# Reshaping a minibinder against a PABS domain-containing protein

A phenylalanine near the target's N terminus sits among side chains from three helices of the starting binder. The target is a PABS domain-containing protein from Candidatus Gottesmanbacteria, and the minibinder has 63 residues.

Target: MNFFSQFSSRYSDSYKSKINKQIKIVKNLMGKIVYVDGAEQTGGTITGMWKKALNKLPKTNLPAEASAKAGGQRPSALLLGLGGGDVVRLISKKYPRIKITAVEIDPVMIEVAKKYFNLERSANLSIIKNDAAVFLKKNKKKFDFIIVDLFIGRFNPQNFRRRPFLLSLKKSLTSHGLALYNSHYDQEKREEFAEFYKICRQVFPVSGIIIKYRFSRILHLAVRP

Starting binder: SDEEAFEAFLAEAEELLDQGRLDELKRLMKRFARKYPSFDNTVYTMWDMLFGDTDEYDKNDDD

Predicted structure:
Amino acid sequence: MNFFSQFSSRYSDSYKSKINKQIKIVKNLMGKIVYVDGAEQTGGTITGMWKKALNKLPKTNLPAEASAKAGGQRPSALLLGLGGGDVVRLISKKYPRIKITAVEIDPVMIEVAKKYFNLERSANLSIIKNDAAVFLKKNKKKFDFIIVDLFIGRFNPQNFRRRPFLLSLKKSLTSHGLALYNSHYDQEKREEFAEFYKICRQVFPVSGIIIKYRFSRILHLAVRP
Amino acid sequence: SDEEAFEAFLAEAEELLDQGRLDELKRLMKRFARKYPSFDNTVYTMWDMLFGDTDEYDKNDDD
Repeated sequence: MNFFSQFSSRYSDSYKSKINKQIKIVKNLMGKIVYVDGAEQTGGTITGMWKKALNKLPKTNLPAEASAKAGGQRPSALLLGLGGGDVVRLISKKYPRIKITAVEIDPVMIEVAKKYFNLERSANLSIIKNDAAVFLKKNKKKFDFIIVDLFIGRFNPQNFRRRPFLLSLKKSLTSHGLALYNSHYDQEKREEFAEFYKICRQVFPVSGIIIKYRFSRILHLAVRP
Repeated sequence: SDEEAFEAFLAEAEELLDQGRLDELKRLMKRFARKYPSFDNTVYTMWDMLFGDTDEYDKNDDD
């Protein structure tokens, strides 16, 4: 009954890229964790956070999933920020017929995701190397489910927190679509989050905070209930 | 290194938990997370799993 021993590291690997100074992969009994400049990006506690967030969604919250069961068009998801890729597994488990497009700017992170999280080229996953804001600005598709997980270190770059990006995000949702936004949170600068959340409420008619972590808030953003 | 500090923290935390010294364990967890912010999410998760009172974790104890 060794509660803390499950977090003990068995090995680690390190990588470097033009965008991320240090990318570190640690394995423990809970699985593999990707750290970028000291901040968890996937695996470990971040996988747990997304699992909790996904579990708060109704099983039938994606109307297109029901249509796909009836032989209609498959639901689609957009993942902005790959972060090592364990979230892809979680989405696929919850929505077995979903088609996932992942957008990641850092090619080293793409290779880490492929190497450590067994991301194969499959019919249900397409990985696009691009800037998320550039992708959304040019995007003409609509998605039933969007996950925003865009970090450099512990922070969202500010352009992803501003109205133009949020409007592009809203435009990219189907009428019954849902976005989950992983926002950084600083307890010592609570007004920073409040100002960001205010913009979210102005852009999205439906908005709420569904997960509170020490340095993160997961927002639920939608056009319709 | 931060990894060595984390492993030492895990060992000390396990000892306190085994002995039922929960107030000391909570203080250790907060001190470690504040000294090594890269592990804060990990320690927060441990706290939530063990105690469930995340408001107490976020509270600064200036002892």

All structures and outcomes here are computed by a prediction model rather than measured in an assay. Each variant carries one or more swaps in the binder and is compared with the reference, the best design so far.

## L17S and Y57W

Binder L17 rests against target F3 and F4, and binder Y57 against target R214. Does predicted binding go up, go down or stay flat?

Down. The model cannot place this variant reliably. Serine may leave the phenylalanines poorly covered, though the bulkier tryptophan could also contribute.

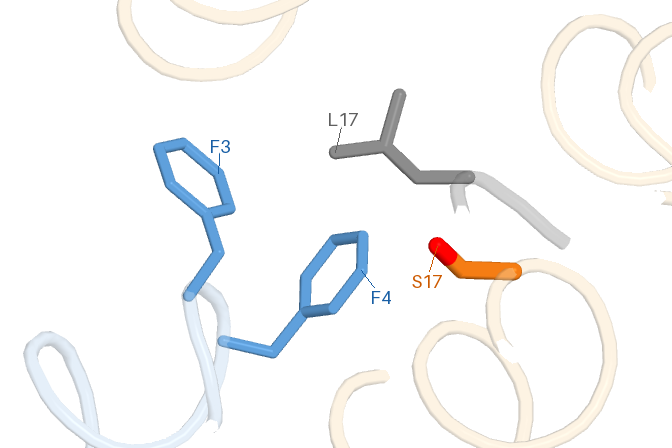
L17S beside target F3 and F4, with the old side chain gray, the new one orange and target residues blue. Here and below, any dashes link polar atoms that lie close in one sampled model; the text follows the consensus of the predictions, so the two can differ.

## F6E, L50V and Y57L

Binder F6 touches target F7, L50 meets target F3 and F4, and Y57 meets target R214. Do these swaps bring a predicted gain in affinity?

No, predicted affinity falls sharply, and the binding mode is uncertain. Removing two rings and shortening a leucine plausibly strips away too much nonpolar surface.

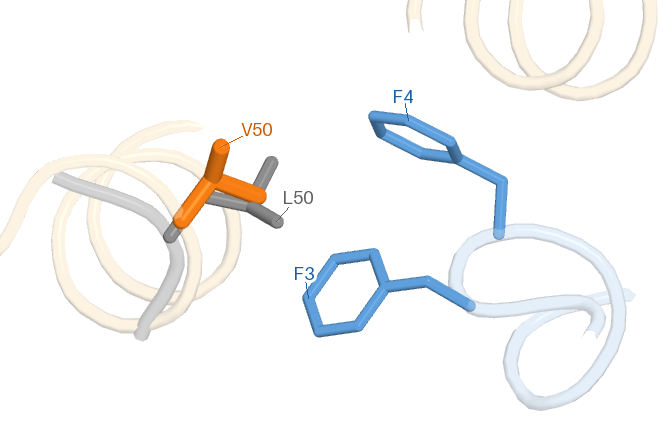
L50V, overlaid on the reference's pose, with target F3 and F4.

## L10N, R34E and D48W

Binder L10 lies against target F4, F7 and S8. Binder R34 sits near the like-charged target R214, while D48 has no lasting contact. Does modelled binding go down?

Yes, it drops, and no dependable pose emerges. Putting polar asparagine among phenylalanines may cost more than relieving charge repulsion gains, but the three effects cannot be separated.

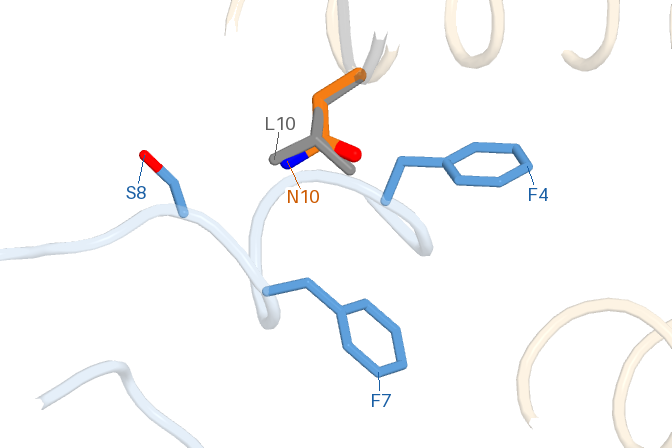
L10N, overlaid on the reference's pose, with target F4, F7 and S8.

## A13W and Y44D

Binder A13 touches target F4, and binder Y44 leans on target R214. Would this variant be expected to bind less well than the reference?

Yes, far less well, with no trustworthy placement. Tryptophan may not fit where alanine does, and aspartate gives up a ring that can lie along arginine.

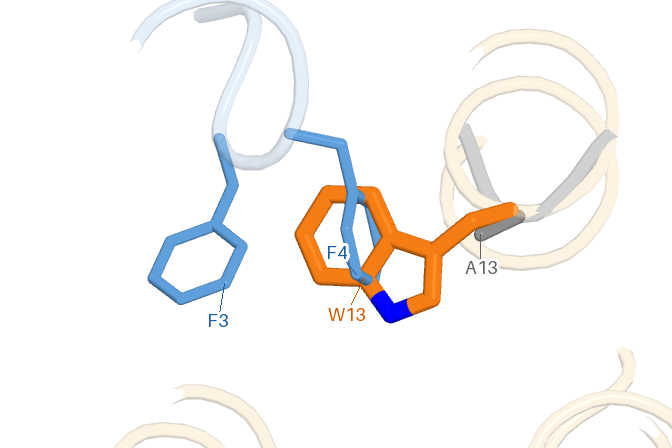
A13W, overlaid on the reference's pose, with target F3 and F4.

## A13M, L17M and Y44F

Binder A13 and L17 both contact target F4, L17 also reaches target F3, and Y44 meets target R214. Might these swaps make a weaker predicted binder?

Yes, a weaker one, whose position on the target is unresolved. All the new side chains are nonpolar, so shape or the lost tyrosine hydroxyl may matter.

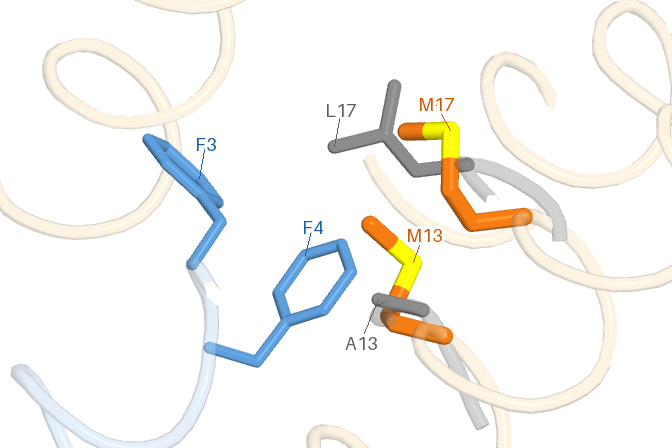
L17M and A13M beside target F3 and F4.

## L25I, S38Q and M46E

Binder L25 touches target F4, S38 touches target G38, and M46 spans target F3, F4 and F7. Is the variant predicted to stick better?

No, much worse, and the model settles on no clear pose. The likeliest cause is glutamate's charge amid aromatic rings, although it is not tested alone.

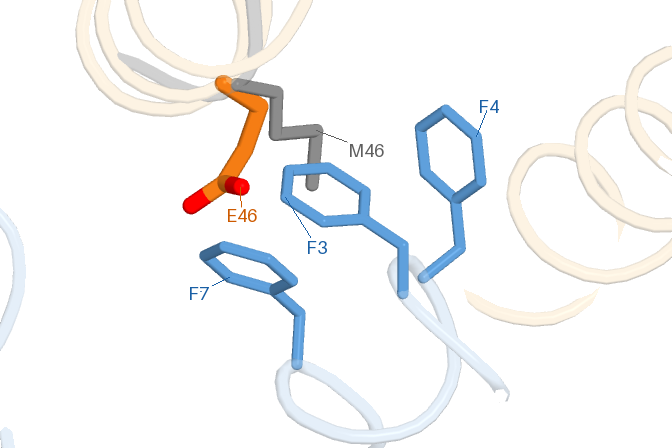
M46E, overlaid on the reference's pose, with target F3, F4 and F7.

## E14Q and T45H

Binder E14 contacts target N2 and F4 and hydrogen-bonds to the backbone of target F3, F4 and S5. Binder T45 touches the target's own T45. Is computed binding up, down or flat?

Up, so this variant becomes the reference. Q14 keeps its predecessor's contacts except the bond to S5, and H45 still touches target T45. Binder D40, T42 and D58 lose contact with target F215, F7 and Q187, respectively. These changes do not explain the gain.

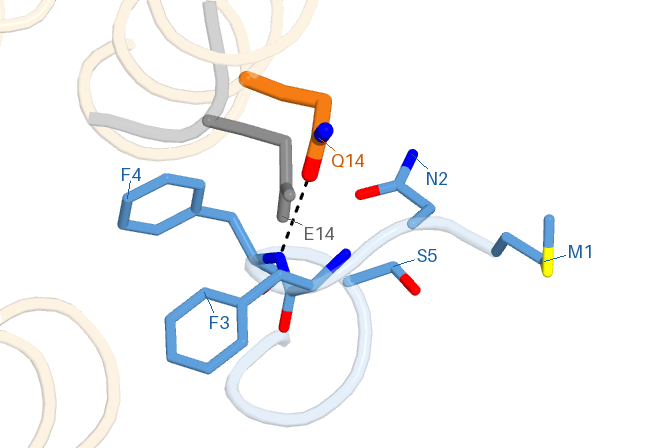
E14Q beside target M1, N2, F3, F4 and S5.

## M29L

In the new reference, binder M29 in helix 2 makes no persistent target contact. Is leucine here a predicted gain-of-affinity swap?

No, predicted affinity falls. Yet L29 reaches target F4, and binder T42 regains target F7. Added contacts do not account for a loss; perhaps the branched side chain fits less comfortably between the binder's helices.

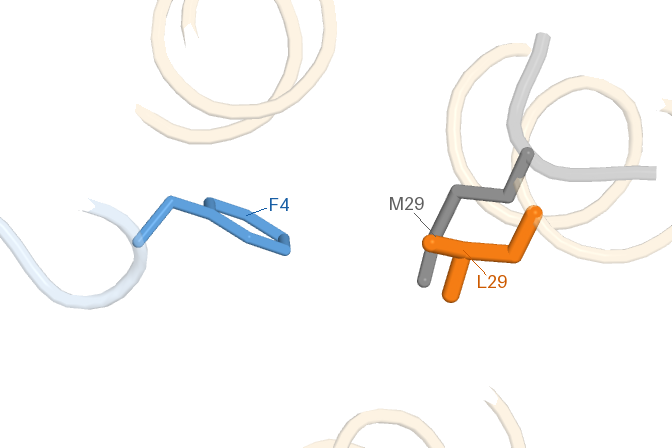
M29L beside target F4.

## E3P, M46L and L50E

Binder E3 now has no stable target contact. Binder M46 and L50 both cover target F3 and F4, with M46 also reaching target F7. Does predicted binding decline?

Yes, steeply, leaving the pose in doubt. A charge beside the phenylalanines is a likely culprit, though proline could disturb helix 1 and leucine may replace methionine poorly.

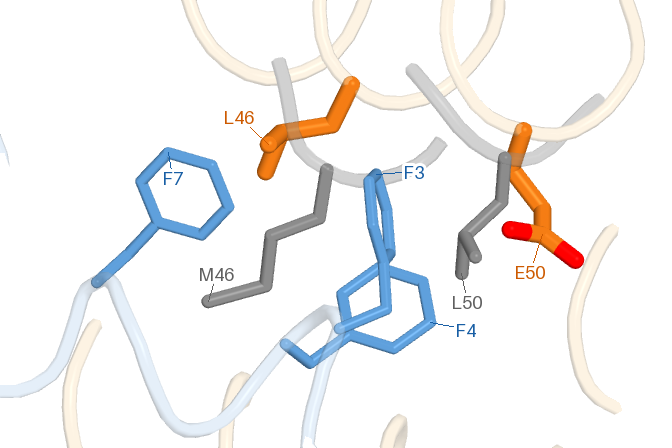
M46L and L50E beside target F3, F4 and F7.

## F6Y and M46A

Binder F6 sits against target F7, and binder M46 against target F3, F4 and F7. Would the model have this variant binding less well than the reference?

Yes, far less well, and it finds no convincing arrangement. Alanine probably leaves a gap among the rings, although the hydroxyl added at position 6 may share the blame.

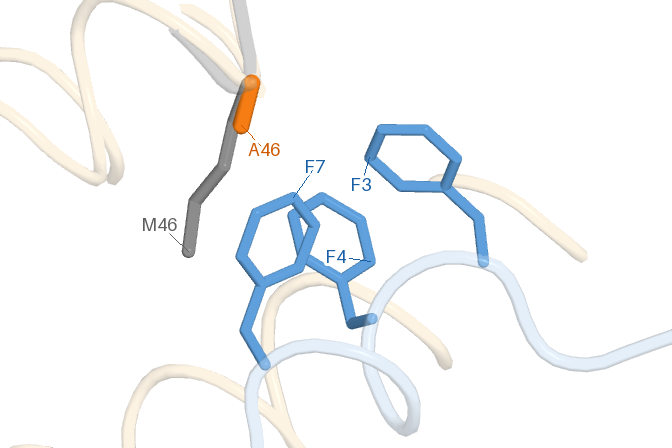
M46A, overlaid on the reference's pose, with target F3, F4 and F7.

## N41L, H45R and Y57F

Binder N41 hydrogen-bonds to target E40, H45 touches target T45, and Y57 only grazes target R214. Could these swaps weaken predicted binding?

No, they strengthen it, and all three pass into the reference. L41 nestles against target E40, T45, I46, R214 and F215, with a backbone hydrogen bond to target T45. R45 meets target G44 and T45, and F57 settles against target R214. Binder D40 and T42 recover target F215 and F7, while Y44 gains target Y213. Leucine filling a partly nonpolar hollow is a plausible explanation, but no swap is isolated.

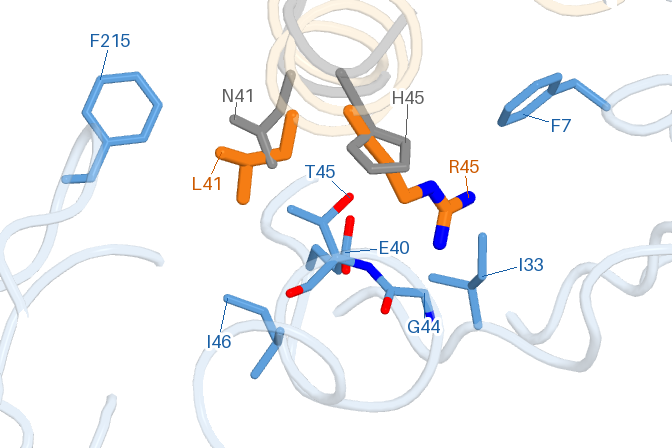
N41L and H45R with target F7, I33, E40, G44, T45, I46 and F215.

## L10M and F57T

Binder L10 contacts target F4, F7 and S8, while F57 lies along target R214. Should this variant stick better, by the model's account?

No, predicted binding is much worse. M10 keeps the same partners, but T57 touches target Q187 instead of R214. Binder L17 gains target F3, while E7 loses its packing on target S8 and its bond to the S9 backbone, and L25 loses target F4. Either the missing ring or a shift in helix 1 could be responsible.

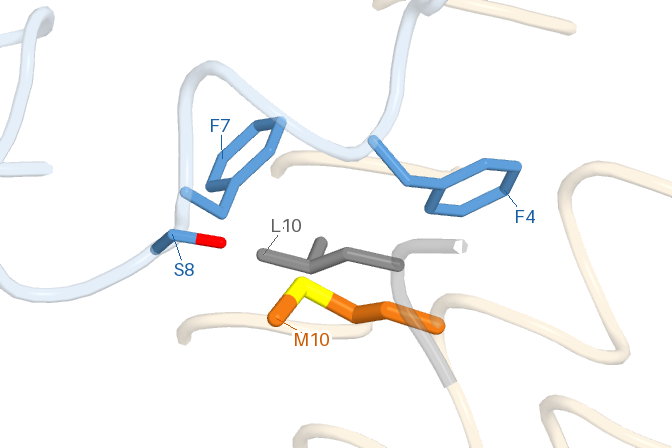
L10M beside target F4, F7 and S8.

## L10M, R45A and L50A

Binder L10 meets target F4, F7 and S8, R45 meets target G44 and T45, and L50 meets target F3 and F4. Which way does predicted binding move, if at all?

Far down, with no reliable pose. The alanines probably remove useful packing, but L10M, shared with the previous variant, is also suspect.

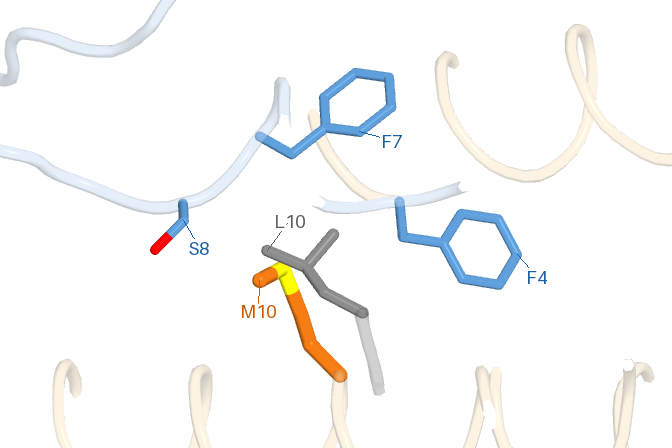
L10M with target F4, F7 and S8.

## D40E and Y44F

Binder D40 forms a salt bridge with target R214 and touches both it and F215. Binder Y44 rests on target Y213 and R214. Does computed affinity gain from these swaps?

No, it falls. Binder E40 keeps the bridge and the F215 contact but stops packing against R214, while F44 keeps its partners. Binder L41 loses target T45 and I46, and M49 loses target M30. The longer acid or the missing hydroxyl may unsettle helix 3.

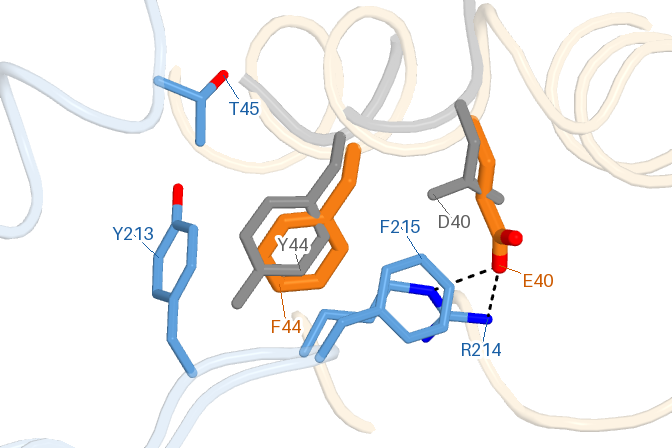
D40E and Y44F with target T45, Y213, R214 and F215.

## L41Y and D58E

Binder L41 sits among target E40, T45, I46, R214 and F215, and binder D58 pairs with the charge of target R214. Is binding predicted to drop?

Yes, greatly. E58 preserves the salt bridge. Y41 gains target Y213 but loses target E40, I46 and the backbone bond to T45. Binder T42 loses target F7 and its hydrogen bond to target Y35, and Y44 loses Y213. Tyrosine may be too large for this hollow, though D58E could contribute.

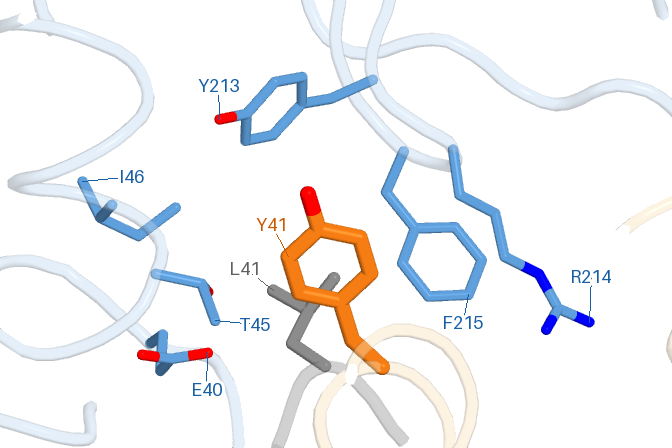
L41Y with target E40, T45, I46, Y213, R214 and F215.

## D48E

Binder D48, in helix 3, now forms a salt bridge with target K52. Would glutamate be expected to bind less well than the reference?

No, it is predicted to bind better, and the swap is kept. E48 retains the bridge and adds a hydrogen bond to target Y213, although binder M49 loses target M30. The extra methylene probably lets the carboxylate reach both partners.

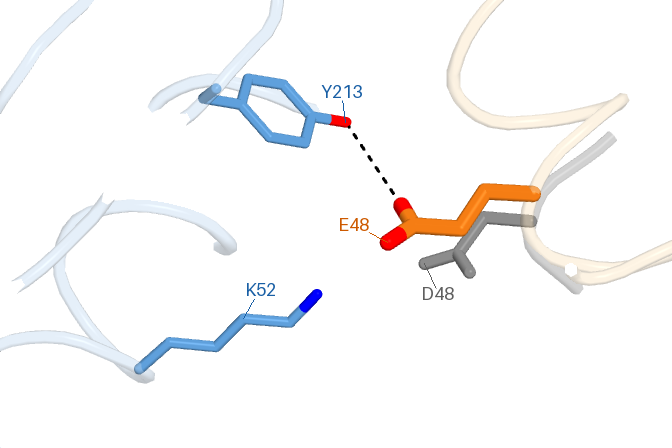
D48E with target K52 and Y213.

## L25F

Binder L25, in helix 2, touches target F4. Might phenylalanine here make a weaker predicted binder?

Yes, a much weaker one. F25 still touches target F4, but binder L17 and L50 both lose it. The larger ring seems to crowd its neighbors away.

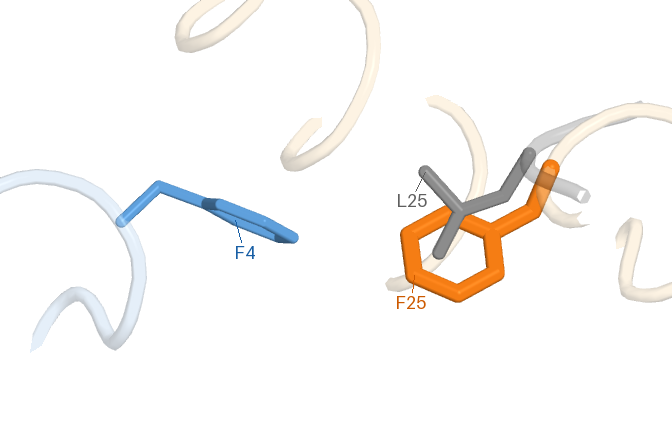
L25F beside target F4.

## What the predictions favor

The best design overall is the D48E variant, which differs from the start by E14Q, N41L, T45R, D48E and Y57F. It is predicted to bind far better than the start, with a confidently modelled interface.

Final binder: SDEEAFEAFLAEAQELLDQGRLDELKRLMKRFARKYPSFDLTVYRMWEMLFGDTDEFDKNDDD

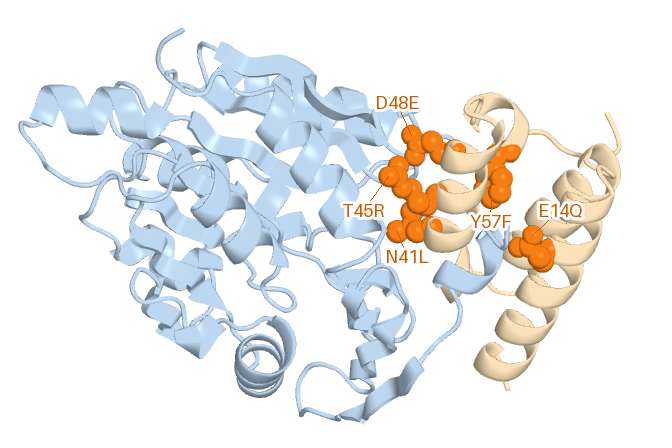
The final complex, with the target pale blue, the binder pale orange and side chains that differ from the start as orange spheres.

Around target F3, F4 and F7, the predictions favor a closely fitted nonpolar surface: binder F6, L10, L17, L25, M46 and L50, with small A13 among them and Q14 bonding to the target's backbone.

Around target R214, they favor the short acids D40 and D58, the rings of Y44 and F57, and a medium-sized nonpolar side chain, leucine, at binder position 41. Binder R45 lies against target T45, and E48 has the length to link target K52 and Y213. Most of these preferences come from combined swaps, with E48 the only gain tested alone.

The predictions argue against adding charge beside the target's phenylalanines, shrinking the side chains that cover them, or introducing large rings at binder positions 13, 25 and 41. Even a conservative swap that adds contacts, as M29L does, can lower predicted affinity.